Designing a nanobody against Gar1

A loop tyrosine, able both to pack with its ring and to hydrogen-bond with its hydroxyl, marks this site on the H/ACA RNA-protein complex protein Gar1 from Candidatus Marsarchaeota group 2. Every structure described here, like every gain or loss in binding, is computed rather than measured.

Target sequence: MRKLGKVLHYSKVSKRLIVKSKEADPVRGYVADKTGYIIGKVDEVFGPTGEPYFAIKPYSKIEPTKYLGEEVFLVPYSEQKGETRKGSRKASLRAGRKSSR

Starting nanobody: QVQLQESGGGLVQAGGSLRLSCAASGNINRDGRMGWYRQAPGKERELVAGIFYSGDTNYADSVKGRFTISRDNAKNTVYLQMNSLKPEDTAVYYCAVNQPRYGSGGGVEDYWGQGTQVTVSS

Here is the predicted structure of the unmutated complex.
């Protein structure tokens, strides 16, 4: 897991934890606390490219005010390869080609 | 549902070693986290070590350098190698799983083992 930054505040209107990050790429993923416990997901990334803000949706069982001022960490989604295509003819016909799309 | 079965606890002299095991069965997903927590009498439960399916690990400062967590993804089993044990390590050790629930609405699931006693005598 990779450091995301400290939680700046919790928006009661949007129900999001807001984190300012210095070095995180604007990727989506799960969010964990300092112990690695999964507390929510990245919902939105906004603001300046060099110092983006992350809006985190905490899971309903999580007490969000507990995390104010705490470091949180990005856990990228596990790689979910697209299904191996059934009837793999397309894969063999496209061997050595870039997938379009 | 997930079931967790711990083993490997016991009585050991200070400076000794133990290896805990936790076999998980049921619906473990690839975004899940397995870990070890401990609770000494009169104290709150605390993290010892955690490991993601990816192999990424984290440790409590008090055990860093002495304990090693590892995971066999094929067996859904997590291990805790505990070296240089101290009387302060005496506690009930719990295996835990923390994983996101897939699907609409989402959520997070937490599962706990029954615990295994580790006692380190001086």
């Amino acid at each position: 897991m990779r450091k995301l930054g400290k939680v700046l505040h919790y928006s009661k209107v949007s129900k999001r934890l807001i984190v300012k990050s210095k070095e995180a790429d604007p990727v989506r993923g799960y969010v964990a606390d300092k112990t690695g416990y999964i507390i929510g997901k990245v919902d939105e990334v906004f603001g300046p490219t060099g110092e983006p803000y992350f809006a985190i949706k905490p899971y309903s069982k999580i007490e969000p005010t507990k995390y104010l001022g705490e470091e949180v960490f990005l856990v990228p989604y596990s790689e979910q390869k697209g299904e191996t295509r059934k009837g793999s003819r397309k894969a063999s016909l496209r061997a050595g080609r870039k997938s379009s799309r | 549902q997930v079931q967790l079965q711990e083993s490997g606890g016991g009585l050991v002299q200070a400076g000794g070693s133990l290896r805990l095991s936790c076999a998980a069965s049921g619906n473990i997903n690839r975004d899940g986290r397995m870990g070890w927590y401990r609770q000494a009498p009169g104290k709150e439960r605390e993290l010892v070590a955690g490991i993601f399916y990816s192999g990424d690990t984290n440790y409590a400062d008090s055990v860093k350098g002495r304990f090693t967590i590892s995971r066999d993804n094929a067996k859904n089993t997590v291990y805790l190698q505990m070296n240089s044990l101290k009387p302060e390590d005496t506690a009930v050790y719990y295996c835990a799983v923390n994983q996101p629930r897939y699907g609409s609405g989402g959520g997070v699931e937490d599962y706990w083992g029954q615990g295994t006693q580790v006692t380190v005598s001086s």

That tyrosine is target Y37, which meets the binder's third recognition loop, CDR3. The other loops, CDR1 and CDR2, reach neighbouring target residues T35 and G36 and extend to target S78 and M1. Numbering runs sequentially along each chain. Replacements are always in the binder, and each mutant is built on and compared with the current lead, initially the starting nanobody.

Could R30->Q, D31->I and Y53->N cost the binder some of its grip?

Result: Yes, the predicted grip loosens greatly, and no reliable pose emerges. In the lead, CDR1 residue D31 hydrogen-bonds to target Y30 and S78, while binder R30 and Y53 contribute little contact. An isoleucine side chain cannot form such bonds, making D31->I the likeliest cause, though it is not tested alone.

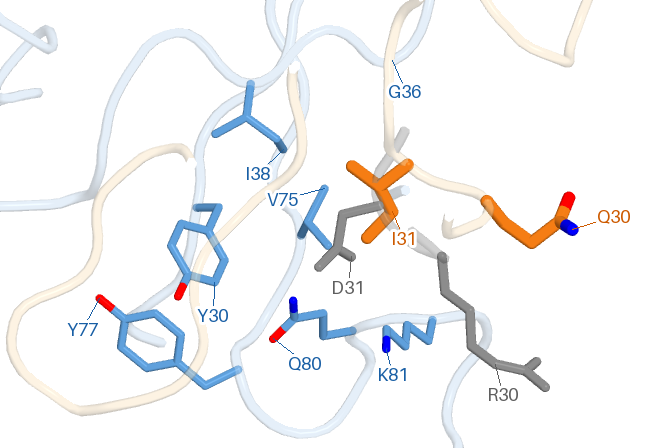
D31->I and R30->Q near target Y30, I38 and Y77, with old side chains gray, new ones orange and target residues blue. Dashes in these pictures mark polar contacts in a single prediction; the text goes by what most predictions agree on, which may be fewer bonds.

Are F52->I, D56->E and G107->V bad news for binding?

Result: Yes, predicted binding suffers badly, leaving the binder's position uncertain. In the lead's CDR2, F52 rests against target M1, G36, I38 and V75, and D56 hydrogen-bonds to the backbone of target M1. CDR3 residue G107 only grazes target Y59. Altered CDR2 fit or a stiffer CDR3 could be responsible.

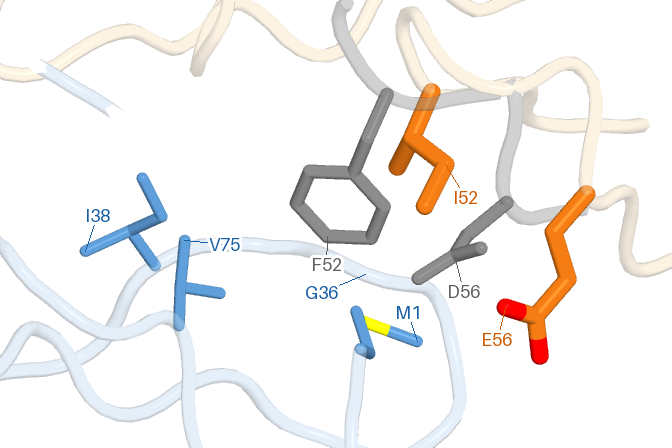
F52->I and D56->E beside target M1, G36, I38 and V75.

Does the mutant with R30->V, Y102->F and D110->L bind more tightly than the current lead?

Result: No, modelled binding is far weaker, with no dependable pose. CDR3 residue D110 normally hydrogen-bonds to target Y37 and forms a salt bridge with target K61. Leucine can do neither, which probably matters more than changing the lightly engaged binder R30 and Y102.

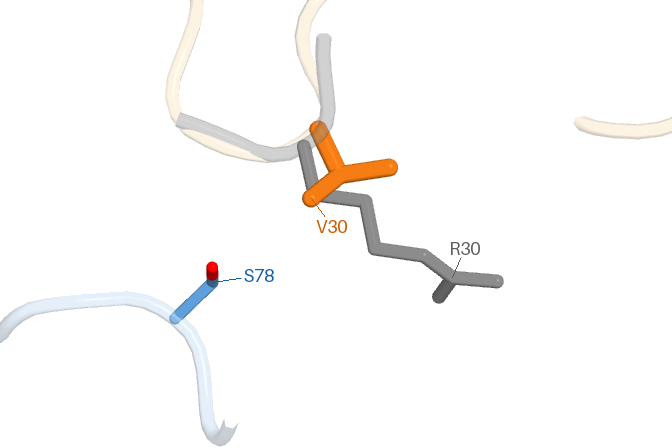
R30->V near target S78, overlaid on the earlier pose.

Could N98->Q, G106->Y and E109->D loosen the binder's grip?

Result: No, the predicted grip tightens, and this CDR3 mutant becomes the current lead. Where glycine makes no lasting contact, binder Y106 lies against target K41, K57 and Y59 and hydrogen-bonds to the lysines' backbones. Binder Q98 preserves the packing on target Y37 and I38 and the bond to the latter's backbone. Binder D109 only brushes target K61, which gains a bond from the backbone of binder V108. Tyrosine suits the long hydrocarbon stems of lysines and plausibly drives the gain, but its contribution is not isolated.

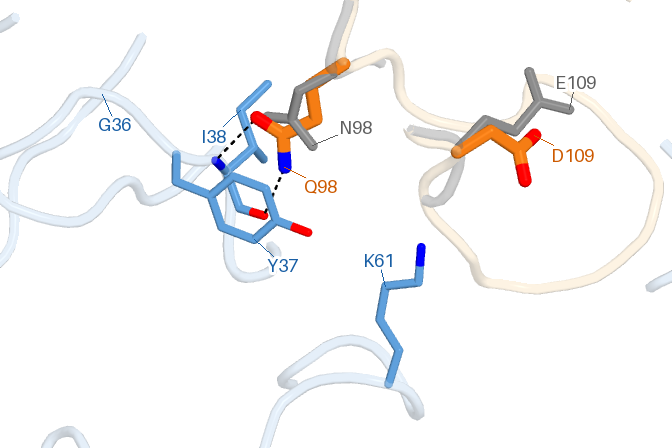
N98->Q and E109->D near target Y37, I38 and K61, with the old binder overlaid on the new pose.

Do F52->I, N58->W and V108->S spell trouble for binding?

Result: No, predicted binding rises, and all three carry forward. In CDR2, W58 trades a hydrogen bond to the backbone of target T35 for packing against target K34 and T35, a role suited to its broad ring. Binder I52 touches target M1 and G36 but gives up I38 and V75. Binder S108 stays against target Y59 and adds a hydrogen bond to target K61. Nearby, binder R33 loses its bond to target G36 while gaining one to T35 and packing against Y37. F52->I is thus tolerated here, despite appearing in an earlier failed combination.

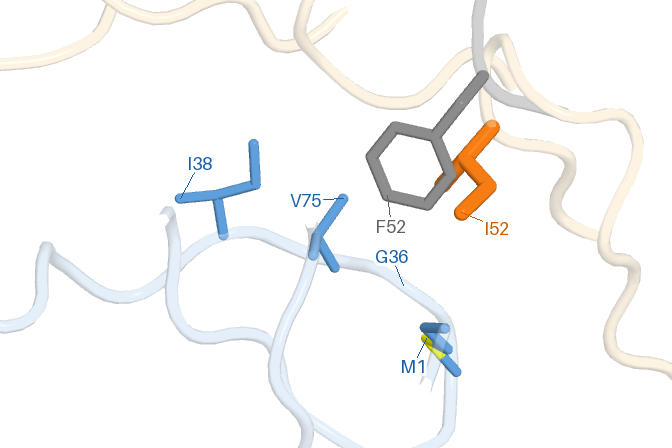
F52->I among target M1, G36, I38 and V75.

With Q98->W, P100->T and G107->F, does the nanobody bind more tightly?

Result: No, computed binding is much weaker, and the complex cannot be placed reliably. In the lead, Q98 sits against target Y37 and I38, and P100 against target Y30 and I38. Tryptophan may crowd this patch and lose glutamine's bond to the target backbone, while the other replacements may reshape CDR3.

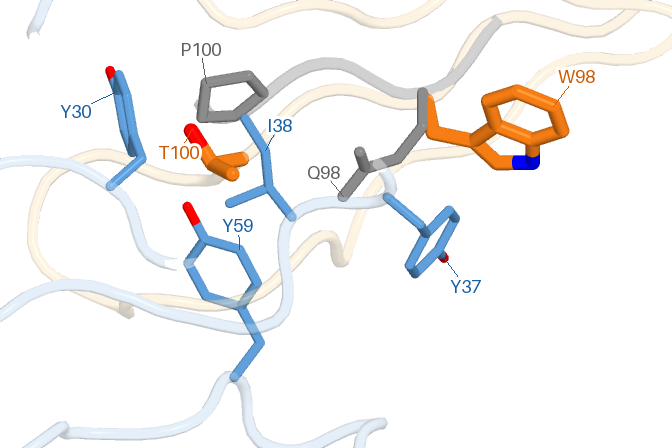
Q98->W and P100->T near target Y30, Y37, I38 and Y59, overlaid on the earlier pose.

Could D31->I, W58->N and S108->Y weaken the binder's hold?

Result: Yes, the predicted hold weakens sharply, without a trustworthy pose. The replacements remove the aspartate that bonds to target S78, the ring that covers target K34 and T35, and the serine that bonds to target K61. With every recognition loop altered, the blame cannot be assigned.

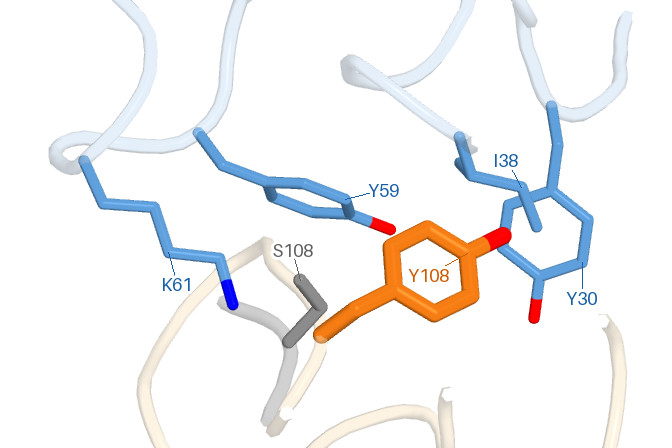
S108->Y near target Y59 and K61, overlaid on the earlier pose.

Is the combination G50->P, D56->E and P100->K bad news?

Result: Yes, predicted binding falls steeply, and no clear arrangement emerges. Binder G50 hardly meets target T35, but proline could distort the CDR2 backbone. Glutamate may overreach the bond to target M1, and lysine brings charge to a position that packs against target Y30 and I38.

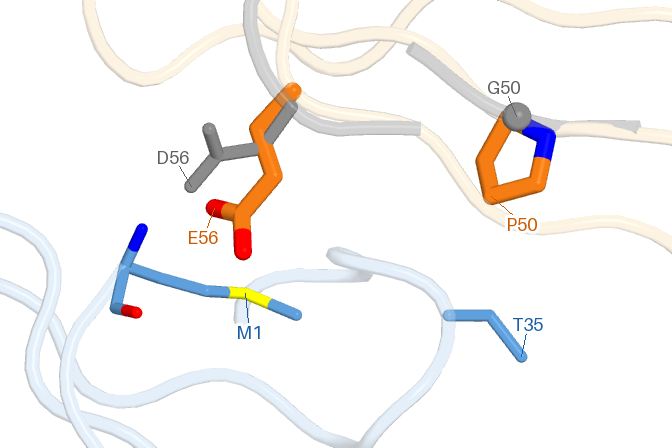
D56->E and G50->P near target M1 and T35, overlaid on the earlier pose.

Do R33->Y, G107->F and S108->M give tighter binding than the current lead?

Result: No, expected binding is far weaker, and the pose is unresolved. CDR1 residue R33 hydrogen-bonds to target T35 and lies along G36 and Y37, a fit that a rigid ring may not reproduce. The other replacements add bulk near target Y59 and remove the hydroxyl that bonds to target K61.

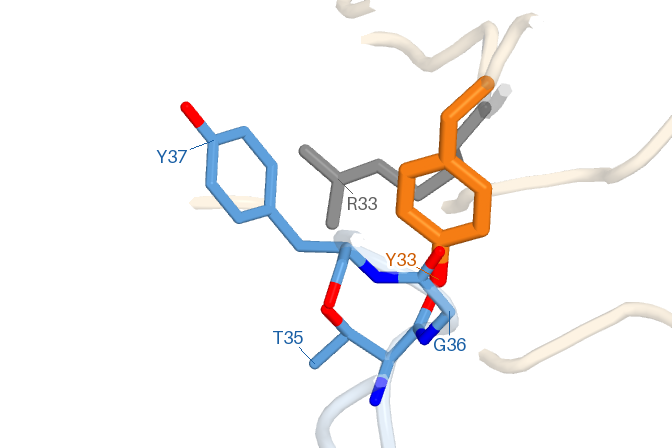
R33->Y near target T35, G36 and Y37, overlaid on the earlier pose.

Could R30->S, W58->L and D109->E cost the binder some grip?

Result: Yes, the modelled grip loosens greatly, with no convincing pose. In the lead, R30 leans on target S78 and W58 on target K34 and T35, so smaller side chains may leave both patches poorly covered. D109->E restores the starting residue at a position with little contact.

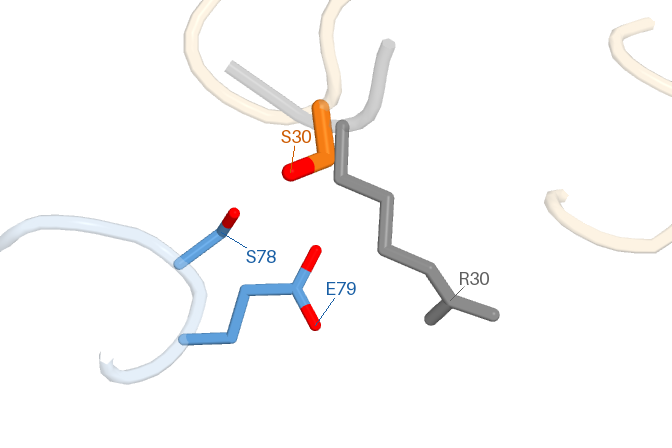
R30->S near target S78 and E79, overlaid on the earlier pose.

Is R33->W bad news for binding?

Result: Yes, predicted binding suffers severely, and this replacement alone is enough to lose a reliable pose. Arginine offers a flexible stem along target G36 and Y37 and a polar tip for target T35. Tryptophan is probably too broad and rigid to do the same.

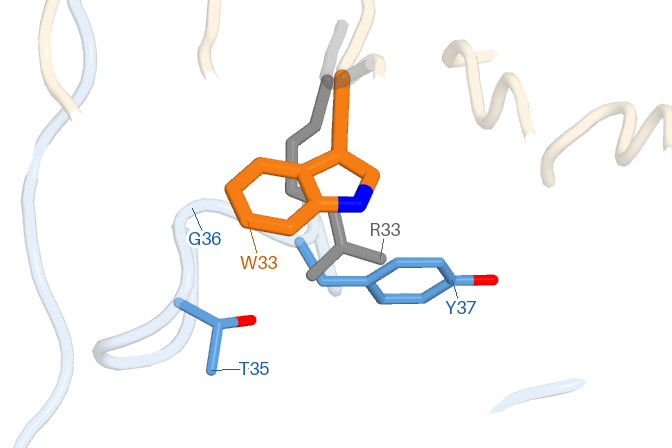
R33->W near target T35, G36 and Y37, overlaid on the earlier pose.

Does the mutant with R33->S, Q98->N and Y106->G bind more tightly?

Result: No, computed binding is far weaker, and its geometry is uncertain. Serine probably lacks arginine's reach to target T35, and glycine removes the ring lying against target K41, K57 and Y59. Q98->N is less suspect, since asparagine makes the same kinds of contact in the starting design.

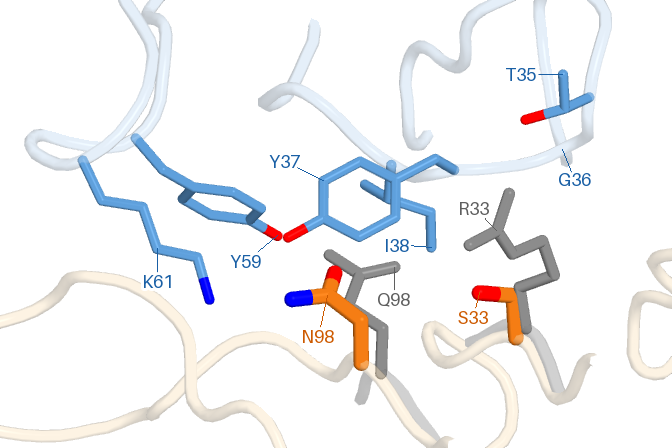
Q98->N and R33->S near target T35, Y37 and I38, overlaid on the earlier pose.

Could P100->L loosen the binder's grip?

Result: No, the predicted grip tightens, making this the current lead. Leucine keeps proline's contacts with target Y30 and I38 and also reaches Y59, suggesting that it fills this hydrophobic patch better. Binder R30 gains a hydrogen bond to target S78, binder D31 packs against that serine, and binder I52 reaches target V75. Binder S108 loses its hydrogen bonds to target K61, so those appear dispensable.

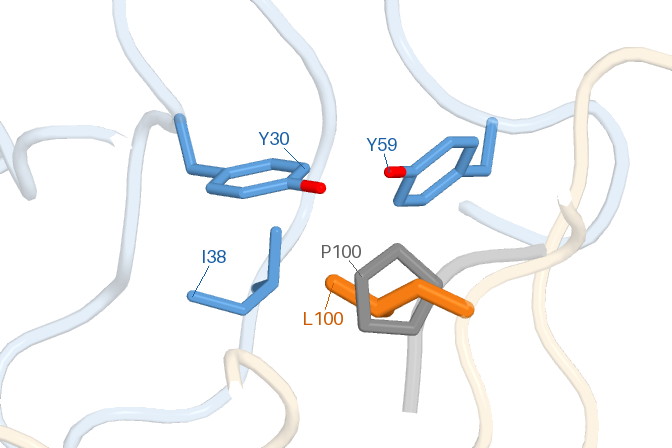
P100->L beside target Y30, I38 and Y59.

Do D31->Y, W58->L and S108->V spell trouble for binding?

Result: Yes, predicted binding drops, and the pose shifts. Binder Y31 gives up aspartate's bonds to target S78, its backbone bonding to target Q80 instead, and binder R30 also leaves that serine. Binder L58 retains target T35 but loses K34. Binder V108 spreads across target Y30, I38 and Y59, and the CDR3 backbone gains bonds to target Y30 and K41, yet these additions apparently fail to repay the losses.

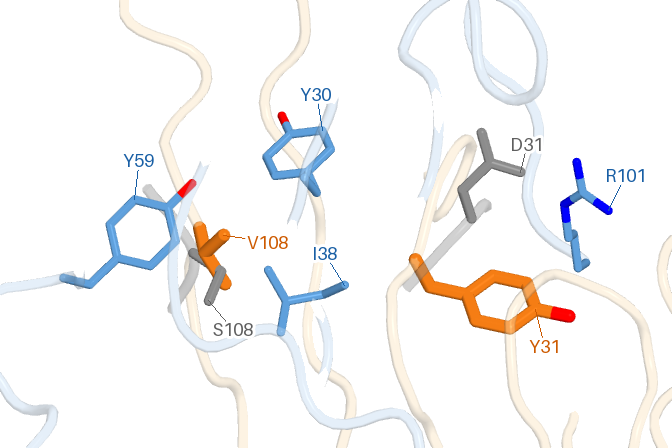
D31->Y and S108->V near target Y30, I38 and Y59, with the old binder overlaid on the new pose.

With D31->I, Y53->F and Q98->R, is binding tighter than in the current lead?

Result: No, modelled binding is much weaker, with no settled pose. Isoleucine again removes side-chain bonding to target S78, which binder Y53 also touches in this lead. Arginine may be too long or too charged for glutamine's place against target Y37 and I38.

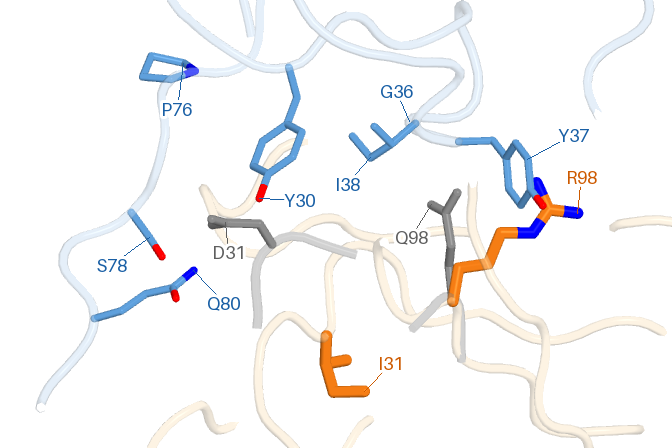
Q98->R and D31->I near target Y30, Y37, I38 and S78, overlaid on the earlier pose.

Could R30->H, W58->S and D110->I weaken the binder's hold?

Result: Yes, the predicted hold weakens greatly, and placement becomes unreliable. Binder R30 now hydrogen-bonds to target S78 and the E79 backbone, which histidine may not reach. Serine cannot cover target K34 and T35 as tryptophan does, and isoleucine cannot pair with the charge of target K61.

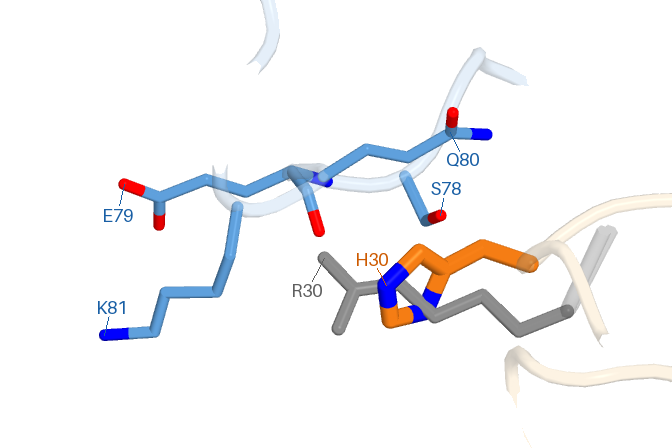
R30->H near target S78, E79 and Q80, overlaid on the earlier pose.

Are D56->V, W58->S and S108->E bad news for binding?

Result: Yes, expected binding suffers heavily, and no credible pose remains. CDR2 loses both the carboxylate that bonds to target M1 and the ring against target K34 and T35. Glutamate may also fit poorly beside target Y59, despite the nearby positive charge of target K61.

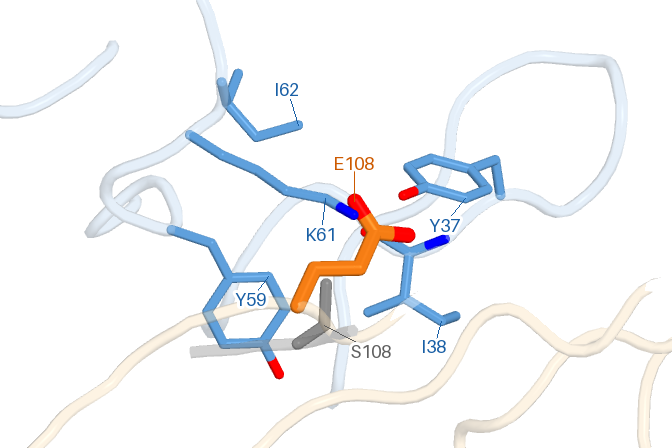
S108->E near target Y37, Y59 and K61, overlaid on the earlier pose.

The best design overall carries F52->I, N58->W, N98->Q, P100->L, G106->Y, V108->S and E109->D. Its interface is modelled with confidence, and its predicted binding is far better than the starting nanobody's.

Final sequence: QVQLQESGGGLVQAGGSLRLSCAASGNINRDGRMGWYRQAPGKERELVAGIIYSGDTWYADSVKGRFTISRDNAKNTVYLQMNSLKPEDTAVYYCAVQQLRYGSGYGSDDYWGQGTQVTVSS

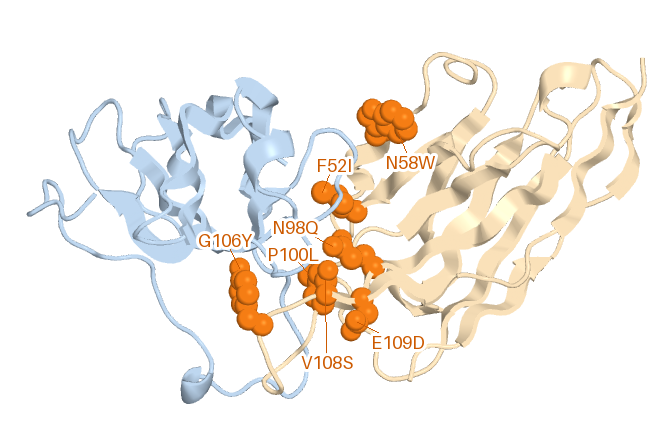
The whole final complex, with the target pale blue, the binder pale orange and side chains that differ from the start as orange spheres.

The predictions favor broad packing supported by well-placed polar groups. In CDR3, they favor leucine at 100 against target Y30, I38 and Y59, tyrosine at 106 against target K41 and K57, an amide at 98 for the backbone of target I38, and aspartate at 110 for target Y37 and K61. In CDR2, they favor tryptophan at 58 over target K34 and T35, with a hydrophobic residue at 52 and aspartate at 56 beside target M1. In CDR1, they favor arginine at 33 along target T35 to Y37, and arginine at 30 with aspartate at 31 around target S78.

Only binder positions 33 and 100 are tested singly, so the other preferences are inferred from contacts and combined replacements. On that evidence, the predictions argue against an aromatic ring at 33, hydrophobic substitutes for the aspartates at 31, 56 and 110, and shrinking the rings at 58 and 106.